Client: How does a helical minibinder grip a patch of exposed leucines bordered by charged side chains and loop backbone? My target is an Acidobacteriota uracil-DNA glycosylase.

Target: MLSDLNGSLAPKVFFVGEAPGRAGADRTRRPFFGDKSGDNFQLLLDSIGLDRENIFITSAVMCSPRSPTDANRKPTRSEIKNCSAYLKLVIDLIRPNVIATLGAVALEALALITYHEFRLKTHAGQSLFWNDARLIPLYHPSPQVIAAQRGMSLQLSHFQTLGKLIR

Starting binder: MDEFDEEEERILEDLLREMSELGPLKARHLVKTFKEYRAEIRKRFPNPDDREDYRRDIKAVAEIFRIIIRRYKEARRRQ

The predicted pose of the binder on its target:
Amino acid sequence: MLSDLNGSLAPKVFFVGEAPGRAGADRTRRPFFGDKSGDNFQLLLDSIGLDRENIFITSAVMCSPRSPTDANRKPTRSEIKNCSAYLKLVIDLIRPNVIATLGAVALEALALITYHEFRLKTHAGQSLFWNDARLIPLYHPSPQVIAAQRGMSLQLSHFQTLGKLIR
Amino acid sequence: MDEFDEEEERILEDLLREMSELGPLKARHLVKTFKEYRAEIRKRFPNPDDREDYRRDIKAVAEIFRIIIRRYKEARRRQ
């Protein structure tokens, strides 16, 4: 849902997540806040000195007010397709210079706006050009993803690259 | 019939007035973007039978614009 809690309208980084956080966002209404994924995300932001006041956070499943998503499940491909028009509008209005996706679903959602063939496994942590902006695909900061990576060091290194883009 | 056309024009006039308070570059960008989305919605719903869908989508887009404009105005006042 688009709200004041999404962050700055002149962001240094425009983050796109997969969907609103299941436990955190529902309890506090702040994206990536109040759960373990939010804790991990905060550590990553802190590692490059990026304040939440200088970012905008939204999700790939940002639908009209009339199409809410069940927060306890992954969005379907149909839900992602239906919501891409509103994500596109927000990107067109804000015109971010740097976009960062958090997870593969978010990266795929951007392809529905402007075609790309980027893959998380191949392109994570790399600075790419997309839709008149710099795009950096990032892994999702969930505890499950970080455990599969045996810690945060990979994502910390990717955030170092992000930090260099916004200087 | 013509009631919605008048409402749509009033919505546009209100948005344009609010946008002008943001400065000429931002106002031009927002106006251009709104007109592009309005044109796309008109292409999608060209017939009288589509009027309810057209109205729904125009109002949804306008609401997103109002939120964005309000946020820009609030940020300006803090400076």
């Amino acid at each position: 849902m688009l709200s004041d809690l999404n962050g700055s309208l002149a962001p240094k980084v425009f983050f796109v997540g997969e969907a609103p956080g299941r436990a955190g966002a529902d309890r506090t209404r702040r994206p990536f806040f109040g759960d373990k994924s939010g804790d991990n995300f905060q550590l990553l932001l802190d590692s490059i000195g990026l304040d939440r006041e200088n970012i905008f956070i939204t999700s790939a499943v940002m639908c009209s007010p009339r199409s809410p998503t069940d927060a306890n499940r992954k969005p379907t491909r149909s839900e992602i397709k239906n919501c891409s028009a509103y994500l596109k509008l927000v990107i067109d209005l804000i015109r971010p210079n740097v976009i960062a996706t958090l997870g593969a679903v978010a990266l795929e959602a951007l392809a529905l706006i402007t075609y790309h063939e980027f893959r998380l496994k191949t392109h994570a942590g790399q600075s790419l050009f997309w839709n008149d902006a710099r795009l950096i695909p990032l892994y999702h900061p969930s505890p499950q993803v970080i455990a599969a990576q045996r810690g945060m060091s990979l994502q910390l290194s990717h955030f170092q690259t992000l930090g260099k883009l916004i200087r | 019939m013509d009631e919605f056309d008048e409402e749509e024009e009033r919505i546009l006039e209100d948005l344009l007035r609010e946008m002008s308070e943001l400065g000429p570059l931002k106002a031009r960008h927002l106006v251009k973007t709104f007109k592009e989305y309005r044109a796309e919605i008109r292409k999608r719903f060209p017939n009288p039978d589509d009027r309810e869908d057209y109205r729904r989508d125009i109002k949804a887009v306008a609401e997103i614009f109002r939120i964005i404009i309000r946020r820009y105005k609030e940020a300006r006042r803090r400076q």

Consultant: It must cover greasy surface without leaving polar groups stranded. Binder helices 2 and 3 face a target helix bearing Y86, L89, D92 and L93, and a loop bearing L2, D4 and L9. Every structure and outcome here is a model's prediction, plausible but untested.

Client: The binder's F65 rests on target L89 and L93. True or false: F65L changes predicted binding very little.

Consultant: False; it deteriorates, and the model cannot place the binder reliably. Leucine probably fills less of the space against those residues. The starting design remains the current lead.

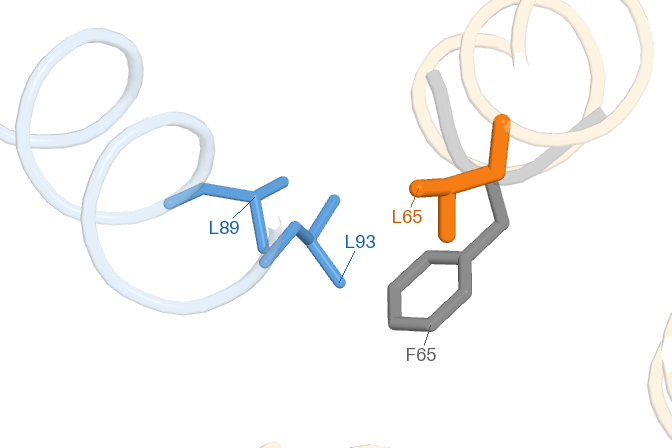
F65L laid onto the earlier pose near target L89 and L93, with the old side chain gray, the new orange and target residues blue. Dashes in these pictures mark polar contacts in a single prediction; the text goes by what most predictions agree on, which may be fewer bonds.

Client: Our E74 sits near the target's similarly charged D4. Is E74Y predicted to be deleterious?

Consultant: No, it is neutral, and is not kept. Tyrosine finds no lasting contact, so removing the repulsion alone seems to buy little.

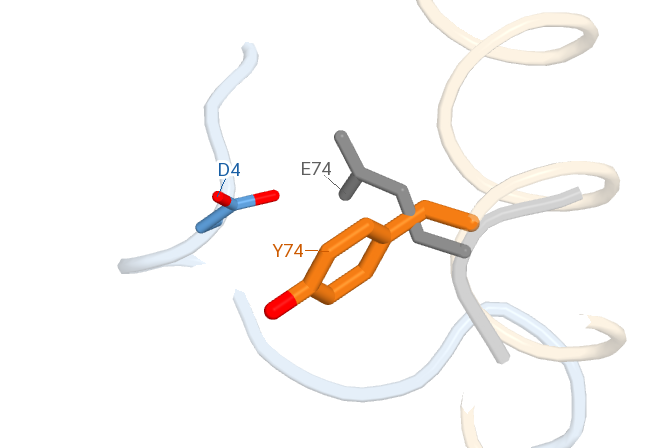
E74Y with target D4.

Client: Binder E40 and A75 have no steady contacts. Does E40M+A75E do anything to modelled binding?

Consultant: Yes, it strengthens it, giving a new current lead. E75 lies against target L9 and hydrogen-bonds to its backbone, while M40 makes no steady contact here. That points toward E75, though this round cannot separate them.

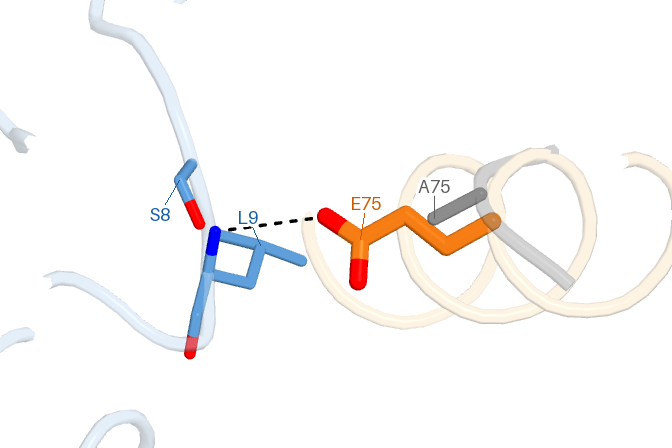
A75E with target S8 and L9.

Client: Our T33 touches target L93, while our Y37 packs against L89 and hydrogen-bonds to its backbone and to D92. Would you call T33A+Y37I a stronger or weaker binder?

Consultant: Much weaker in the prediction, with no trustworthy placement, so it is dropped. Isoleucine cannot make those hydrogen bonds and alanine offers less surface; either could matter.

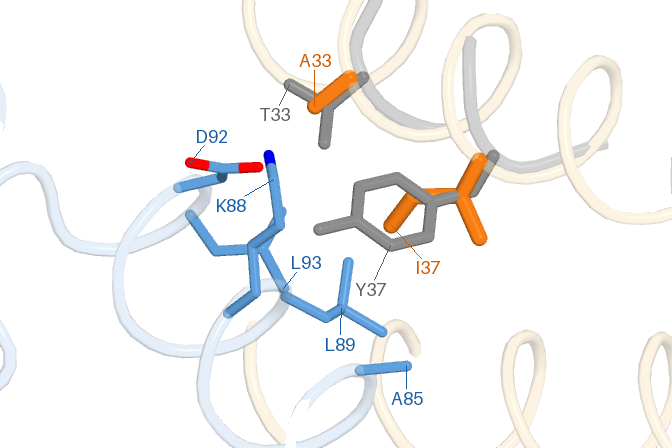
T33A+Y37I laid onto the earlier pose near target K88, L89, D92 and L93.

Client: Binder R71 salt-bridges target D4, packs against D4 and L9, and hydrogen-bonds to the S3 and G7 backbone. E74 still faces D4. I need to at least match the current lead. Does R71M+E74K clear that bar?

Consultant: Yes, it is predicted to surpass it, and both swaps stay. M71 nestles against target S3, D4, L9 and F56, while K74 touches D4 and takes over the salt bridge. Packing and charge pairing may each work better with a dedicated residue.

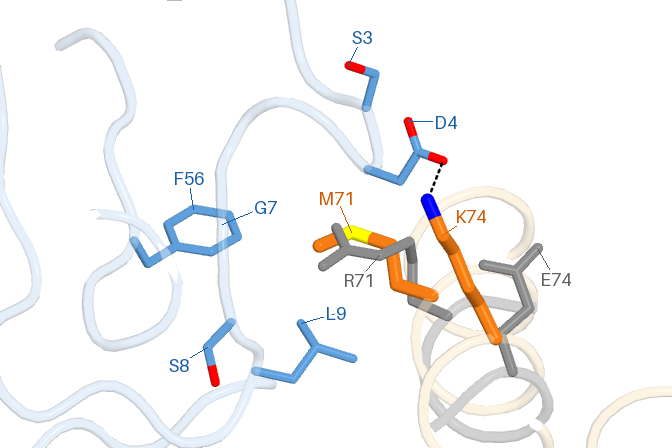
R71M+E74K with target S3, D4, L9 and F56.

Client: Our E75 holds target L9 through packing and a backbone hydrogen bond. True or false: E75K makes little difference to predicted binding.

Consultant: False; it deteriorates sharply, leaving no dependable pose, and E75 stays. The carboxylate presumably accepts a bond from a backbone NH, which lysine's ammonium cannot do.

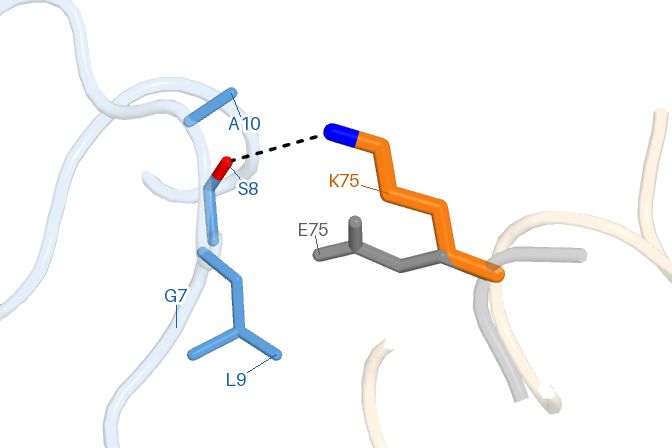
E75K with target G7, S8, L9 and A10.

Client: With our F65 on target L89 and L93, and E75 on L9, is F65L+E75R deleterious?

Consultant: Yes, severely so in the model, which finds no convincing placement. F65L already hurts alone, and arginine, like lysine, is a donor where an acceptor seems wanted. Neither is kept.

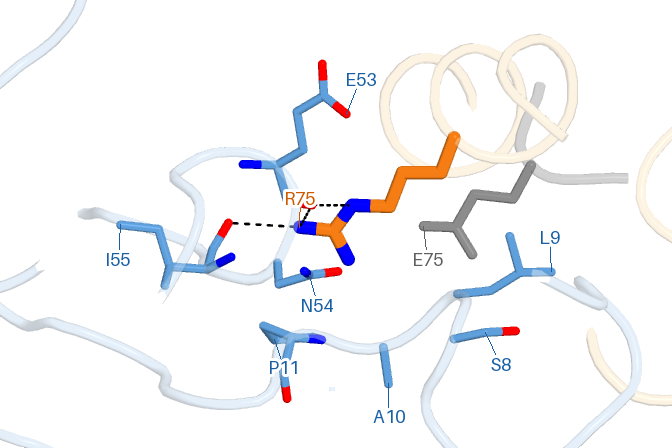
E75R with target S8, L9, E53 and N54.

Client: Binder T33 contacts target L93, and I67 contacts L2. Does T33P+I67V affect computed binding at all?

Consultant: Yes, it weakens it greatly, and is discarded. The binder shifts: P33 only grazes target L89 and L93, V67 meets F56, and Y37 gains Y86. Our H29 loses its backbone bonds to target D92 and L93 and its packing against R95. Proline may distort helix 2, though valine could contribute.

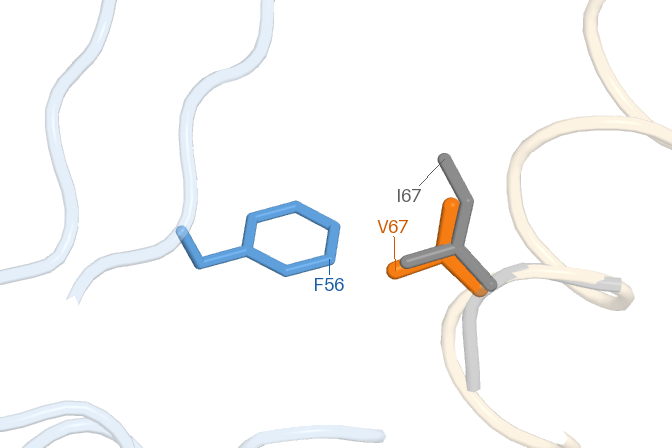
I67V with target F56, the old binder laid onto the new pose.

Client: Our Y37 packs against target L89 and bonds to its backbone and D92. Would Y37H be stronger or weaker?

Consultant: Stronger, by prediction, and it becomes the current lead. H37 gives up the backbone bond but keeps the D92 bond and lies against K88 and L89. Our I64 gains target L2, while M71 leaves S3 and K74 loses its packing against D4. The smaller polar ring may fit this edge better.

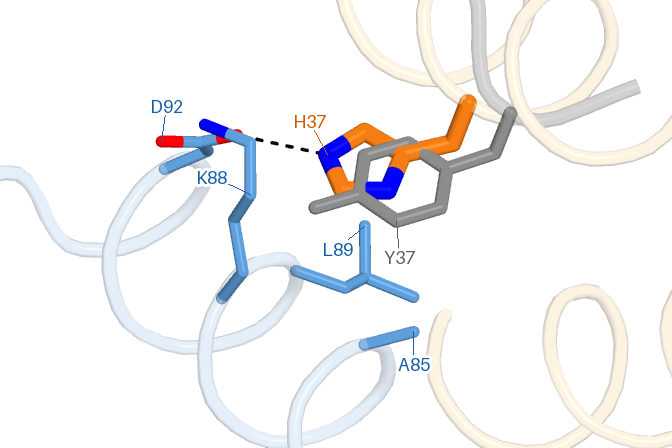
Y37H with target K88, L89 and D92.

Client: Binder A60 touches target Y86, and E75 grips L9. Does A60L+E75L at least equal the current lead?

Consultant: No, its predicted binding falls short, so we move on without it. Neither leucine makes steady contact. Our I68 replaces I64 against target L2, M71 regains S3, and our E36 approaches the like-charged D92. Losing the E75 backbone bond is a plausible cause, but L60 may share the blame.

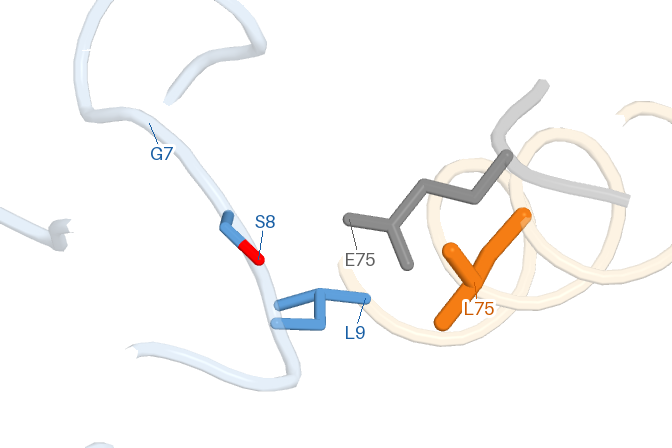
E75L with target G7, S8 and L9.

Client: Our D57 hydrogen-bonds to target Y86, which A60 also touches. True or false: D57S+A60M barely changes modelled binding.

Consultant: False; it improves, and both carry forward. S57 only brushes Y86, but M60 spans target M1 and Y86. Our V61 also gains Y86, while I64 leaves L2. Flexible methionine may settle where branched leucine does not, with added packing offsetting the lost bond, though neither swap is tested alone.

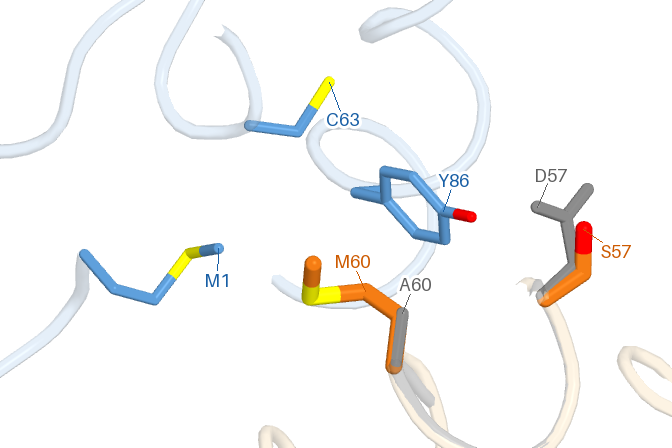
D57S+A60M with target M1, C63 and Y86.

Client: Binder F65 covers target L89 and L93, and Y72 rests on L9. Is F65M+Y72R deleterious?

Consultant: Yes, the predicted loss is large, so both rings stay. M65 and R72 keep those partners, and R72 adds a bond to the L93 backbone. Yet the binder moves, and our H29 loses its backbone bonds to target D92 and L93. One or both rings may set the docking geometry.

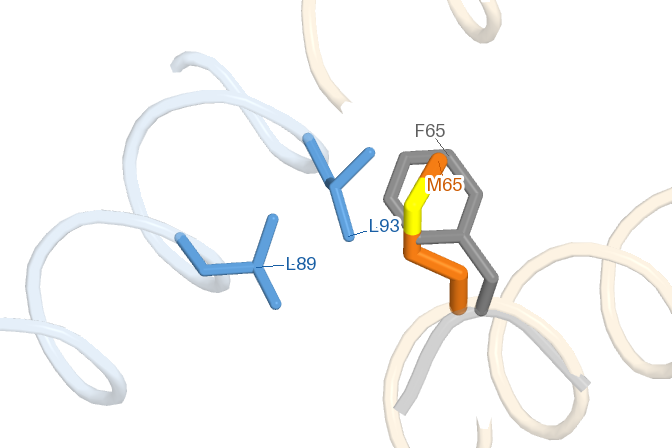
F65M with target L89 and L93.

Client: Our T33 meets target L93, and V61 meets Y86 and L89. Does T33V+V61I do anything to predicted binding?

Consultant: Not really, it's neutral, and the current lead stands. V33 adds target D92, I61 keeps the same partners, and our I64 regains L2. Both positions seem to tolerate similar branched side chains.

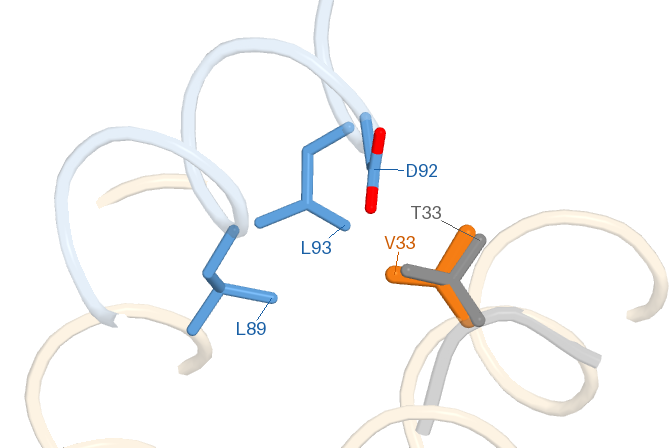
T33V with target L89, D92 and L93.

Client: Binder H37 lies against target K88 and L89 and bonds to D92; M71 contacts D4, L9 and F56. Is H37F+M71F stronger or weaker?

Consultant: Far weaker in the model, with no reliable pose, so neither stays. F37 cannot bond to D92, and a rigid ring at 71 may crowd the target's loop. Either could be responsible.

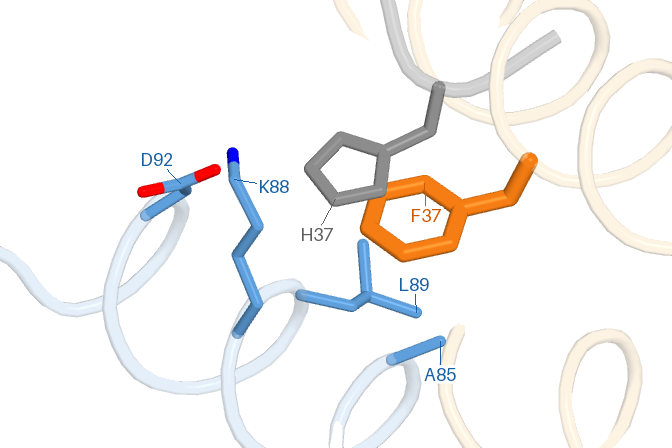
H37F with target K88, L89 and D92.

Client: Our F65 sits on target L89 and L93, and I68 bridges L9 and L93. Does F65Y+I68V match or beat the current lead?

Consultant: No, it is predicted to fall far short, and its placement is uncertain. Tyrosine may bury a hydroxyl among leucines, while valine may leave a gap.

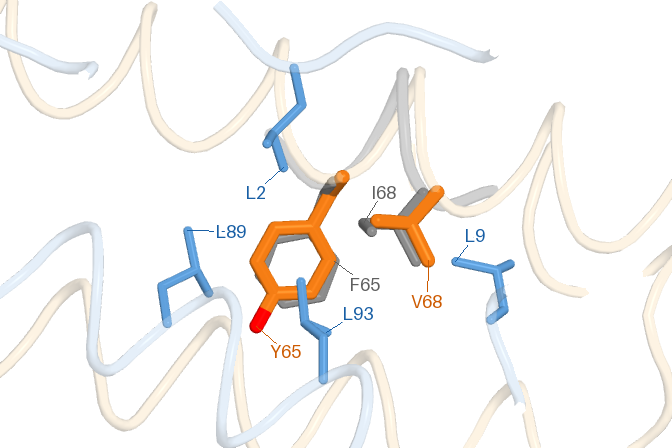
F65Y+I68V with target L2, L9, L89 and L93.

Client: Which design comes out best overall?

Consultant: The one carrying Y37H+E40M+D57S+A60M+R71M+E74K+A75E. It is predicted to bind far better than the start, with a confidently modelled interface in which M40 now touches target K88.

Final binder: MDEFDEEEERILEDLLREMSELGPLKARHLVKTFKEHRAMIRKRFPNPDDREDYRRSIKMVAEIFRIIIRMYKKERRRQ

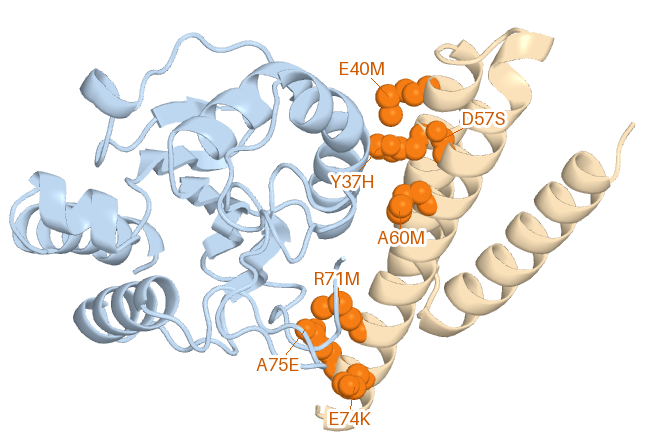
The final complex, with the target pale blue, the binder pale orange and side chains differing from the start as orange spheres.

Client: So what does this target want?

Consultant: The predictions favor a hydrophobic core over target Y86, L89, L93 and L9, built from binder F65 with V61, I64, I68 and Y72. Methionines at binder positions 60 and 71 extend it toward target M1 and F56. Around the rim, they favor polar partners: binder H37 for target D92, H29 for the D92 and L93 backbone, K74 for D4, and E75 for the L9 backbone.

They disfavor leucine at binder position 65 and lysine at 75. On weaker evidence from paired swaps, avoid other replacements at those positions, proline at 33, and side chains at 37 that cannot hydrogen-bond.